Interviewer: The surface this binder covers is mainly a loop and the start of the following helix on the Activator of HSP90 ATPase from Chryseobacterium.

The target sequence is: METIQLEITILKPLETTWNAYTDTEEIKKWFRPTDDWECSKAEHDFRVDGHFLYQIEHKDDYTREFEGIFTEIEPQRKISLRLTDGREAVTTMRQADPSTTVINTEFQPDPRNMRSMEYDTWYGLLYHLQKYLEEN

The starting binder is: DEEYAELLDEALIELNERADEIEDFILNSGNPELLEAYREYVRAYFKLKRANPDNFEERLEEAIEAFDRLEAVVEKVRGQ

Modelled complex:
Amino acid sequence: METIQLEITILKPLETTWNAYTDTEEIKKWFRPTDDWECSKAEHDFRVDGHFLYQIEHKDDYTREFEGIFTEIEPQRKISLRLTDGREAVTTMRQADPSTTVINTEFQPDPRNMRSMEYDTWYGLLYHLQKYLEEN
Amino acid sequence: DEEYAELLDEALIELNERADEIEDFILNSGNPELLEAYREYVRAYFKLKRANPDNFEERLEEAIEAFDRLEAVVEKVRGQ
């Protein structure tokens, strides 16, 4: 399975960005691929082998779930996960300077979706994290 | 049902595998005829994705036909 790699820069310190990325109360505020979705549930056991479930709801009453287990956690640096269908993703963070974080995500796309749409969905999630953090 | 869902999934996966081979060429070309054919294919693809058992075969045929037209335009543009 080919992977997709994407990267985004956020004008916030690493610790702030990591906390927003990993705290379920913050996740509910930004976890959406577009503004047509809202995160209705964010629950996880944040440890290696811990389960996560993030649920988003579309304005037209469609729901989607992002569910799986964490396979690797390196605080303020790396999170690896495996989705319920076996697809894997790795997110890394680094501090480019004291007020700037770079996030890189490499993931296995869902082959039932157009590859460009998989890119747009995962990029949209990071984009909304960026907006959430930079507009607060 | 489960059997229908598997048929739909298989059809979408097959179309996406074929489309992946040419998508970069299409999006980087800037050719208006090619982009129009691509948009027609994308419309047919999403109609197929939303199909039900009663209209699945019709929408699958439409998606395959749209993709075949897209491939023909790709071959035409590459041959120029």

How do they meet?

Designer: Two binder helices lie against target residues P111 to M117, with a loop through M114 and a helix from R115. The structures and binding effects here are all model predictions, so experiments might show something different. Each round makes replacements in the binder and compares the result with the template, the best design so far.

Interviewer: What is your best estimate for A to G at position 19, in the first helix: stronger binding, weaker or unchanged?

Designer: Stronger, by this estimate, so G19 enters the template. Neither residue makes steady contact with the target, and glycine usually destabilizes a helix, so the gain has no evident explanation.

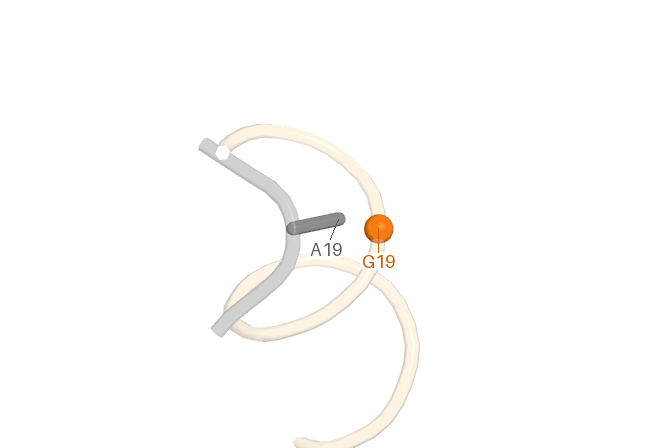
A to G at position 19, with no target residue near enough to draw; close-ups show the old side chain gray, the new one orange and target residues blue. These views use one predicted model apiece and draw its polar contacts as dashes; the text follows the consensus of the predictions, so the two can differ.

Interviewer: True or false: E to A at position 23, further along that helix, strengthens binding.

Designer: False; predicted binding weakens, and the template stays. E23 packs against target S116 and hydrogen-bonds to it. Alanine's side chain cannot make that bond, which may be why this variant has no reliable modelled placement on the target.

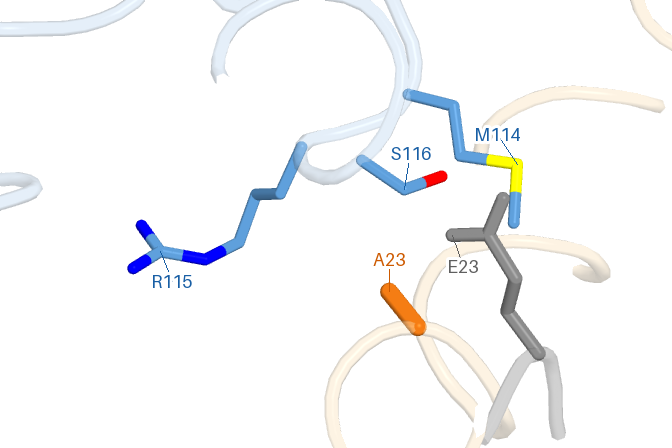
E to A at position 23, with target M114, R115 and S116.

Interviewer: With Y to F at position 45, in the second helix, does the variant bind more tightly than the template?

Designer: Yes, more tightly in the prediction, and F45 is carried forward. The ring still rests on target M114, but tyrosine's hydrogen bond to the target's R112 backbone is gone. Perhaps that bond does not repay the cost of taking a hydroxyl out of water.

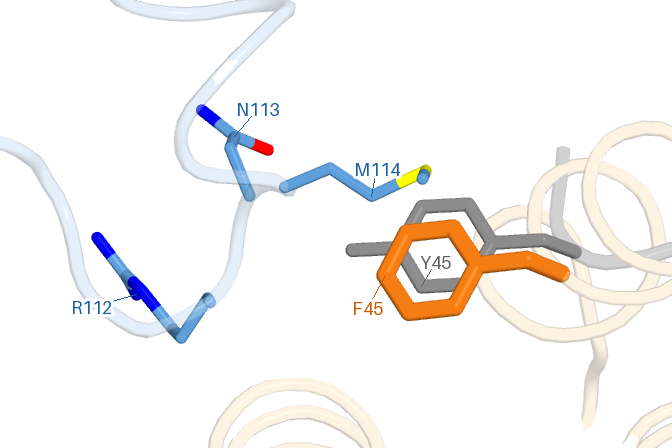
Y to F at position 45, with target R112, N113 and M114.

Interviewer: How would you estimate the effect of E to H at position 23?

Designer: Much weaker binding, by this estimate, so E23 stays. Histidine touches target S116 without hydrogen-bonding to it, while binder R50 gains contact with target Y62. Alanine and histidine both give up the negative charge and the bond, suggesting that mere contact is insufficient here.

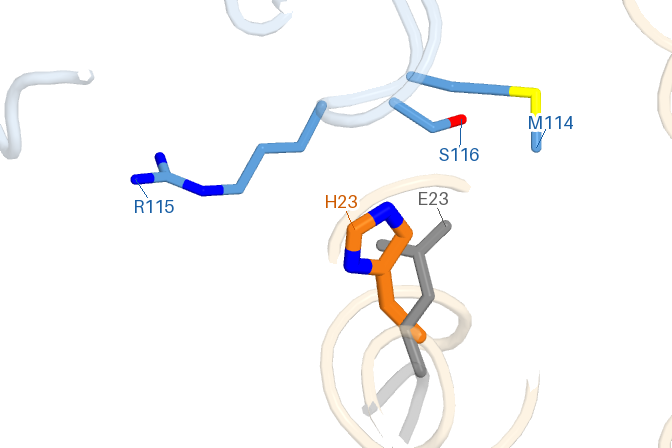
E to H at position 23, with target M114, R115 and S116.

Interviewer: True or false: N to A at position 16, in the first helix, strengthens binding.

Designer: True, predicted binding improves, and A16 joins the template. N16 hydrogen-bonds to the target backbone at P111 and N113 and touches M114; alanine simply nestles against N113 and M114. Binder V42 and F45 leave M114, while F45 reaches target M117, D20 reaches M114 and R50 reaches Y62. A small, helix-friendly residue may let the surfaces settle together differently, outweighing the lost bonds.

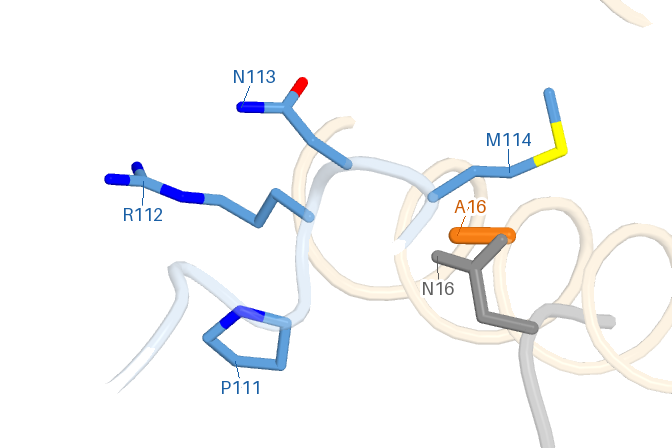
N to A at position 16, with target P111, R112, N113 and M114.

Interviewer: Does R to E at position 50, in the second helix, give tighter binding than the template?

Designer: No, looser in the prediction, so R50 remains. Both residues lie against Y62, on a target strand, so contact alone does not explain it. Arginine's positive charge probably suits an aromatic ring better than glutamate's negative one.

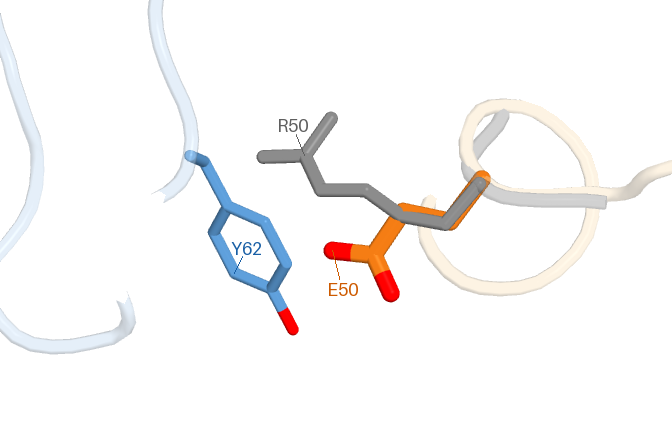
R to E at position 50, with target Y62.

Interviewer: What do you estimate for L to F at position 12 together with Y to I at position 38?

Designer: A large weakening, by this estimate; neither is kept. In the first helix, F12 leans on target R112 as leucine does. In the second, I38 lacks tyrosine's contact with target M114. Extra bulk at 12 or shorter reach at 38 could be responsible, but the pair leaves that open.

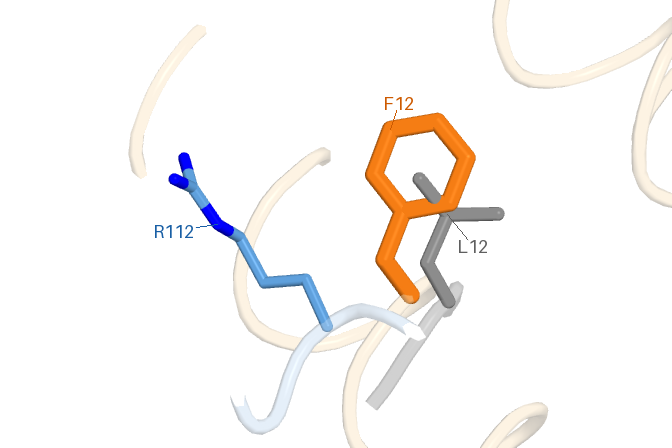
L to F at position 12, with target R112.

Interviewer: True or false: E to Q at position 17, with Y to F at position 41, strengthens binding.

Designer: True, computed binding improves, and both enter the template. Position 17, in the first helix, has no steady target contact either way, and position 41, in the second, only grazes target M114 with either ring. A charge and a hydroxyl disappear, but the contacts explain nothing, and neither replacement can be credited alone.

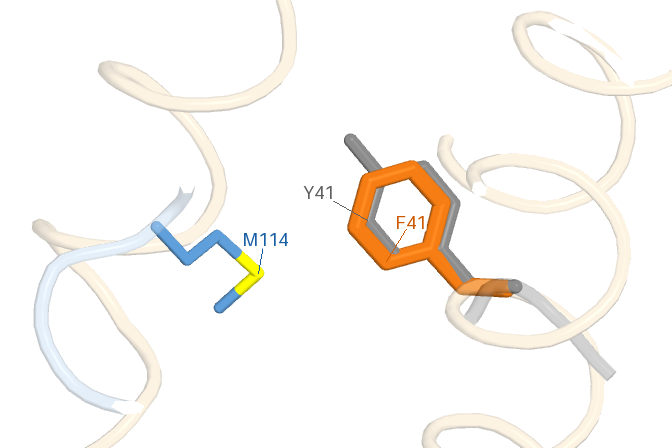
Y to F at position 41, with target M114.

Interviewer: Does F to M at position 67, in the third helix, tighten binding?

Designer: No, predicted binding is about as tight, and the template stands. Neither residue holds a contact with the target. Binder Y38 loses touch with target M114 at no apparent cost, so that contact seems dispensable here.

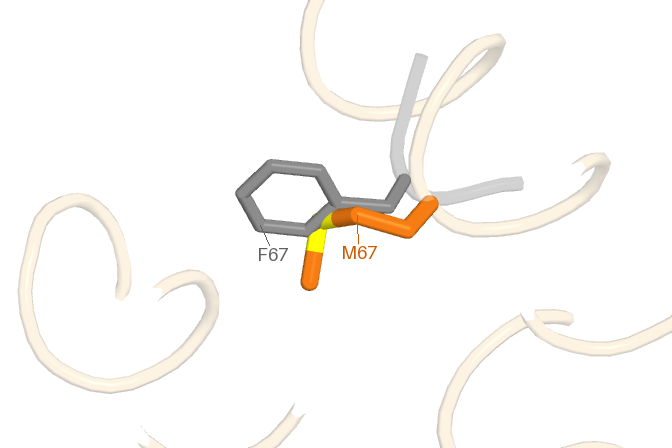
F to M at position 67, with no target residue near enough to draw.

Interviewer: Would you estimate that K to Q at position 49, in the second helix, strengthens, weakens or preserves binding?

Designer: Preserves it, by this estimate, and K49 stays. Both side chains hydrogen-bond to target N113, which suggests that a long polar group serves here with or without a charge.

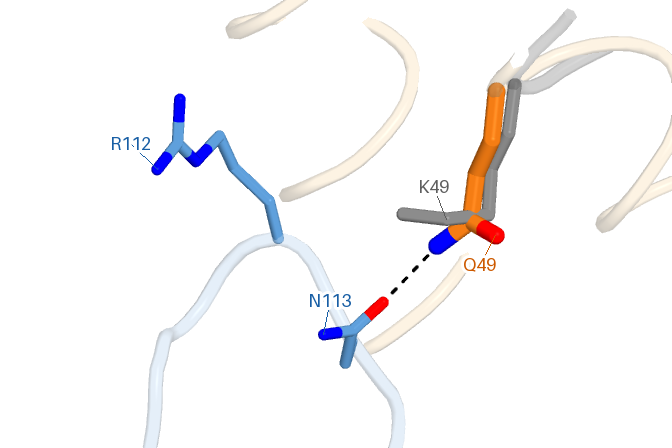
K to Q at position 49, with target R112 and N113.

Interviewer: True or false: R to K at position 43, also in the second helix, strengthens binding.

Designer: False; predicted binding is essentially unchanged, so R43 remains. The positive charge is conserved, and neither residue steadily engages the target.

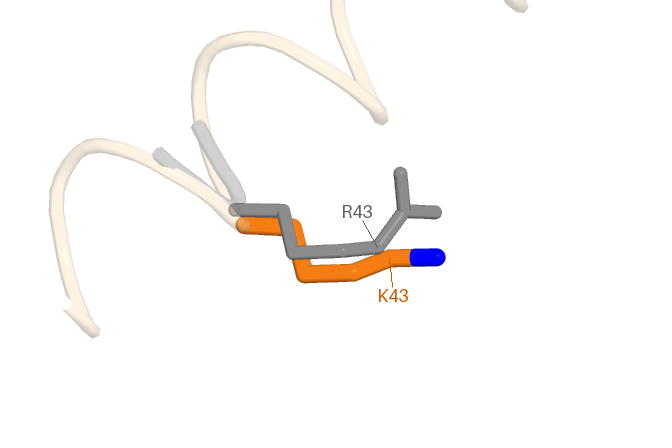
R to K at position 43, with no target residue near enough to draw.

Interviewer: Does D to S at position 9, in the first helix, bind more tightly than the template?

Designer: No, about equally in the prediction, and D9 stays. Aspartate packs against target R112 and forms a salt bridge with it, whereas serine only brushes it. The bridge may be worth little because water competes for both charges.

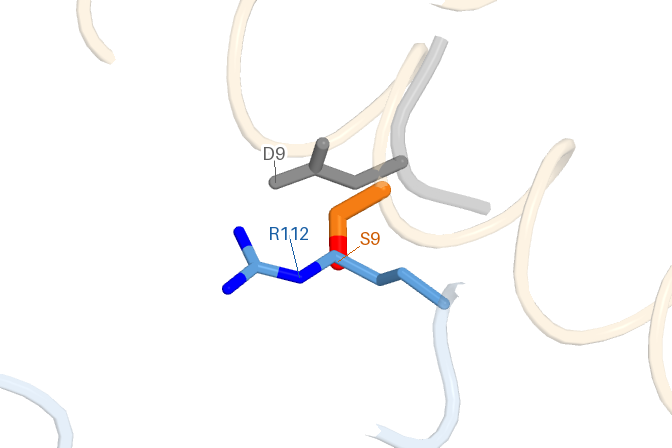
D to S at position 9, with target R112.

Interviewer: What is your estimate for N to T at position 52, in a binder loop?

Designer: Binding is preserved, by this estimate, and the template is unchanged. One small polar residue replaces another, with no lasting target contact for either.

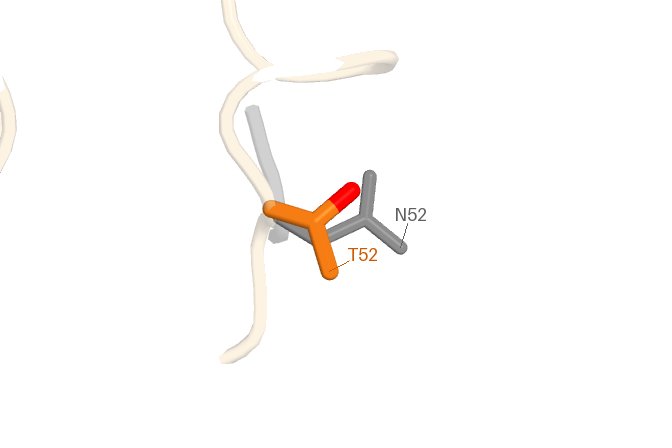
N to T at position 52, with no target residue near enough to draw.

Interviewer: True or false: L to S at position 27, in the first helix, strengthens binding.

Designer: False; modelled binding stays about the same, and L27 is retained. Trading a greasy side chain for a small polar one is a big chemical change, but neither has a steady hold on the target.

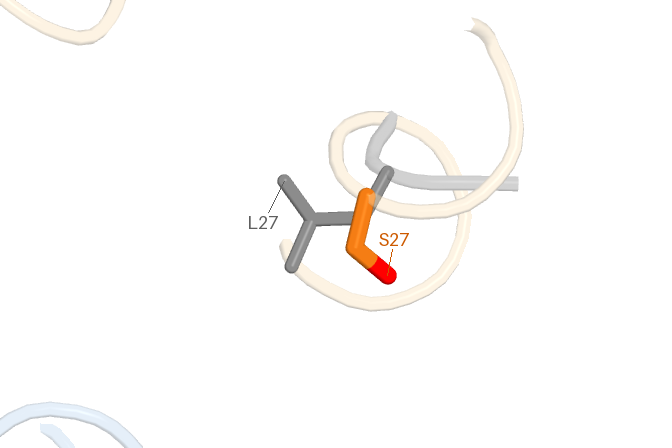
L to S at position 27, with no target residue near enough to draw.

Interviewer: Does L to K at position 12, with F to L at position 45, give tighter binding?

Designer: No, looser in the prediction, and both are dropped. K12 still touches target R112, putting like charges together. L45 contacts target M114 and M117, where phenylalanine contacts N113 and M117. The binder shifts: its Y38 leaves M114, its V42 leaves M117, and its K49 trades the N113 hydrogen bond for simple contact, gaining a backbone hydrogen bond with target R64. Charge repulsion or the missing ring could each contribute.

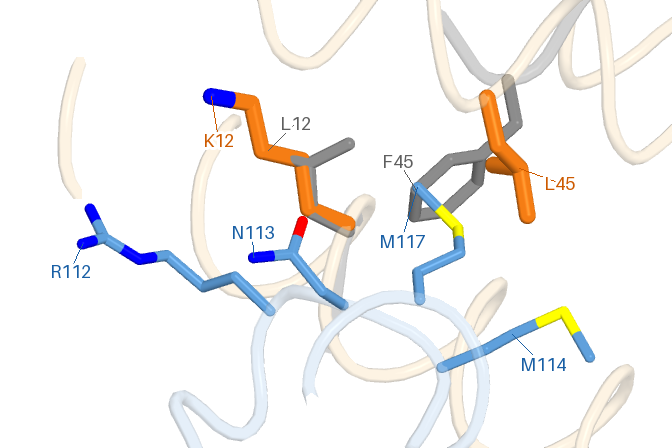
F to L at position 45 and L to K at position 12, with target R112, N113, M114 and M117.

Interviewer: How do you estimate E to D at position 14 plus V to T at position 42?

Designer: They preserve binding, by this estimate, and the template stays. Position 14, in the first helix, has no steady target contact with either acid. In the second, threonine sits against target M117 as valine does, probably because their branched shapes are alike.

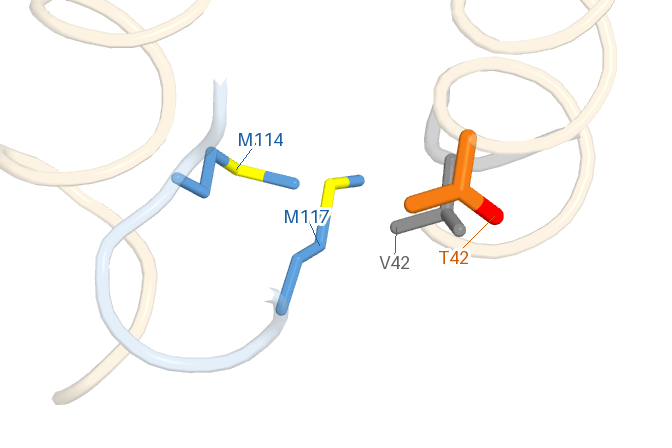
V to T at position 42, with target M114 and M117.

Interviewer: True or false: F to V at position 46, in the second helix, strengthens binding.

Designer: False; predicted binding hardly changes, so F46 remains. The ring packs against target M117, which valine scarcely reaches, and binder Y38 again loses target M114. Binder V42 and F45 may cover M117 well enough.

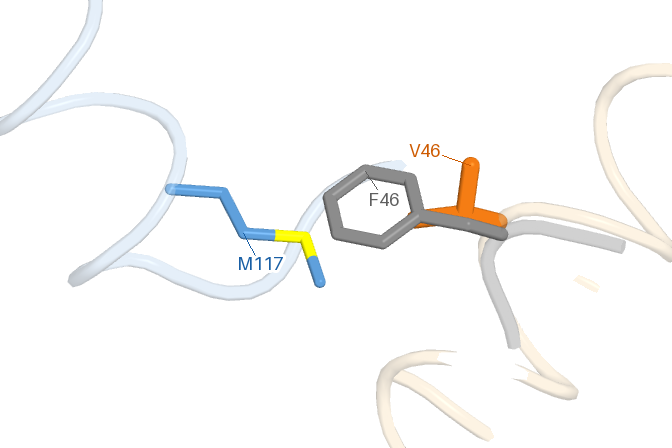
F to V at position 46, with target M117.

Interviewer: Does A to I at position 16, with E to R at position 23, bind more tightly than the template?

Designer: No, far less tightly in the prediction, and neither is kept. In the template, A16 fits against target N113 and M114, while E23 touches M114 and bonds to S116. The variant has no reliable placement, so its contacts are unknown. Isoleucine might crowd the loop, and arginine reverses the charge near target R115, but their effects cannot be separated.

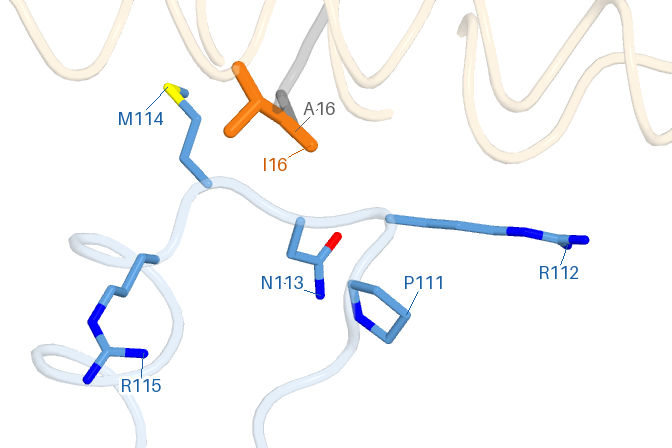
A to I at position 16, with target P111, R112, N113, M114 and R115.

Interviewer: Which design comes out best overall?

Designer: The one carrying G19, F45, A16, Q17 and F41. It is predicted to bind far better than the start, with a confidently modelled interface.

Its sequence is: DEEYAELLDEALIELAQRGDEIEDFILNSGNPELLEAYREFVRAFFKLKRANPDNFEERLEEAIEAFDRLEAVVEKVRGQ

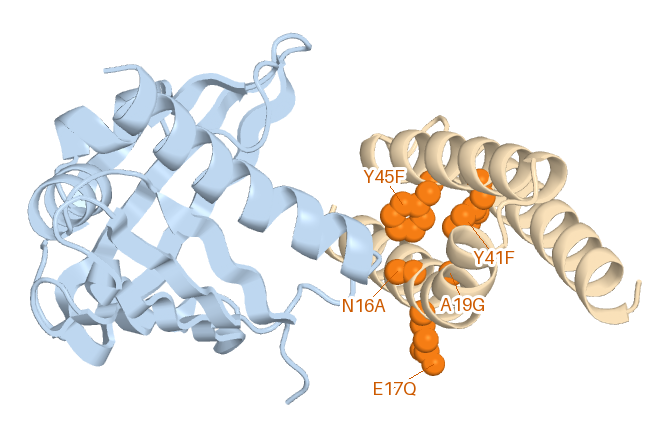
The whole final complex, with the target pale blue, the binder pale orange and side chains that differ from the start as orange spheres.

Interviewer: What does this target want from a binder?

Designer: The predictions favor nonpolar packing along target P111 to M117, with selected polar contacts. On the binder, that means small A16 against N113 and M114, and F45, without a hydroxyl, against N113 and M117. They favor E23 bonding to target S116 and R50 packing against and bonding to target Y62. Binder L12, I13, D20 and Y38 complete the cover, though none is tested alone. Positions 9, 42, 46 and 49 tolerate the alternatives tried, while G19 and the Q17 and F41 pair help for unexplained reasons.

The predictions argue against alanine or histidine at 23, glutamate at 50, and the pairs F12 with I38, K12 with L45, and I16 with R23. They also caution against keeping a hydrogen bond for its own sake: at 16 and 45, they favor nonpolar side chains that give up bonds to the target's backbone.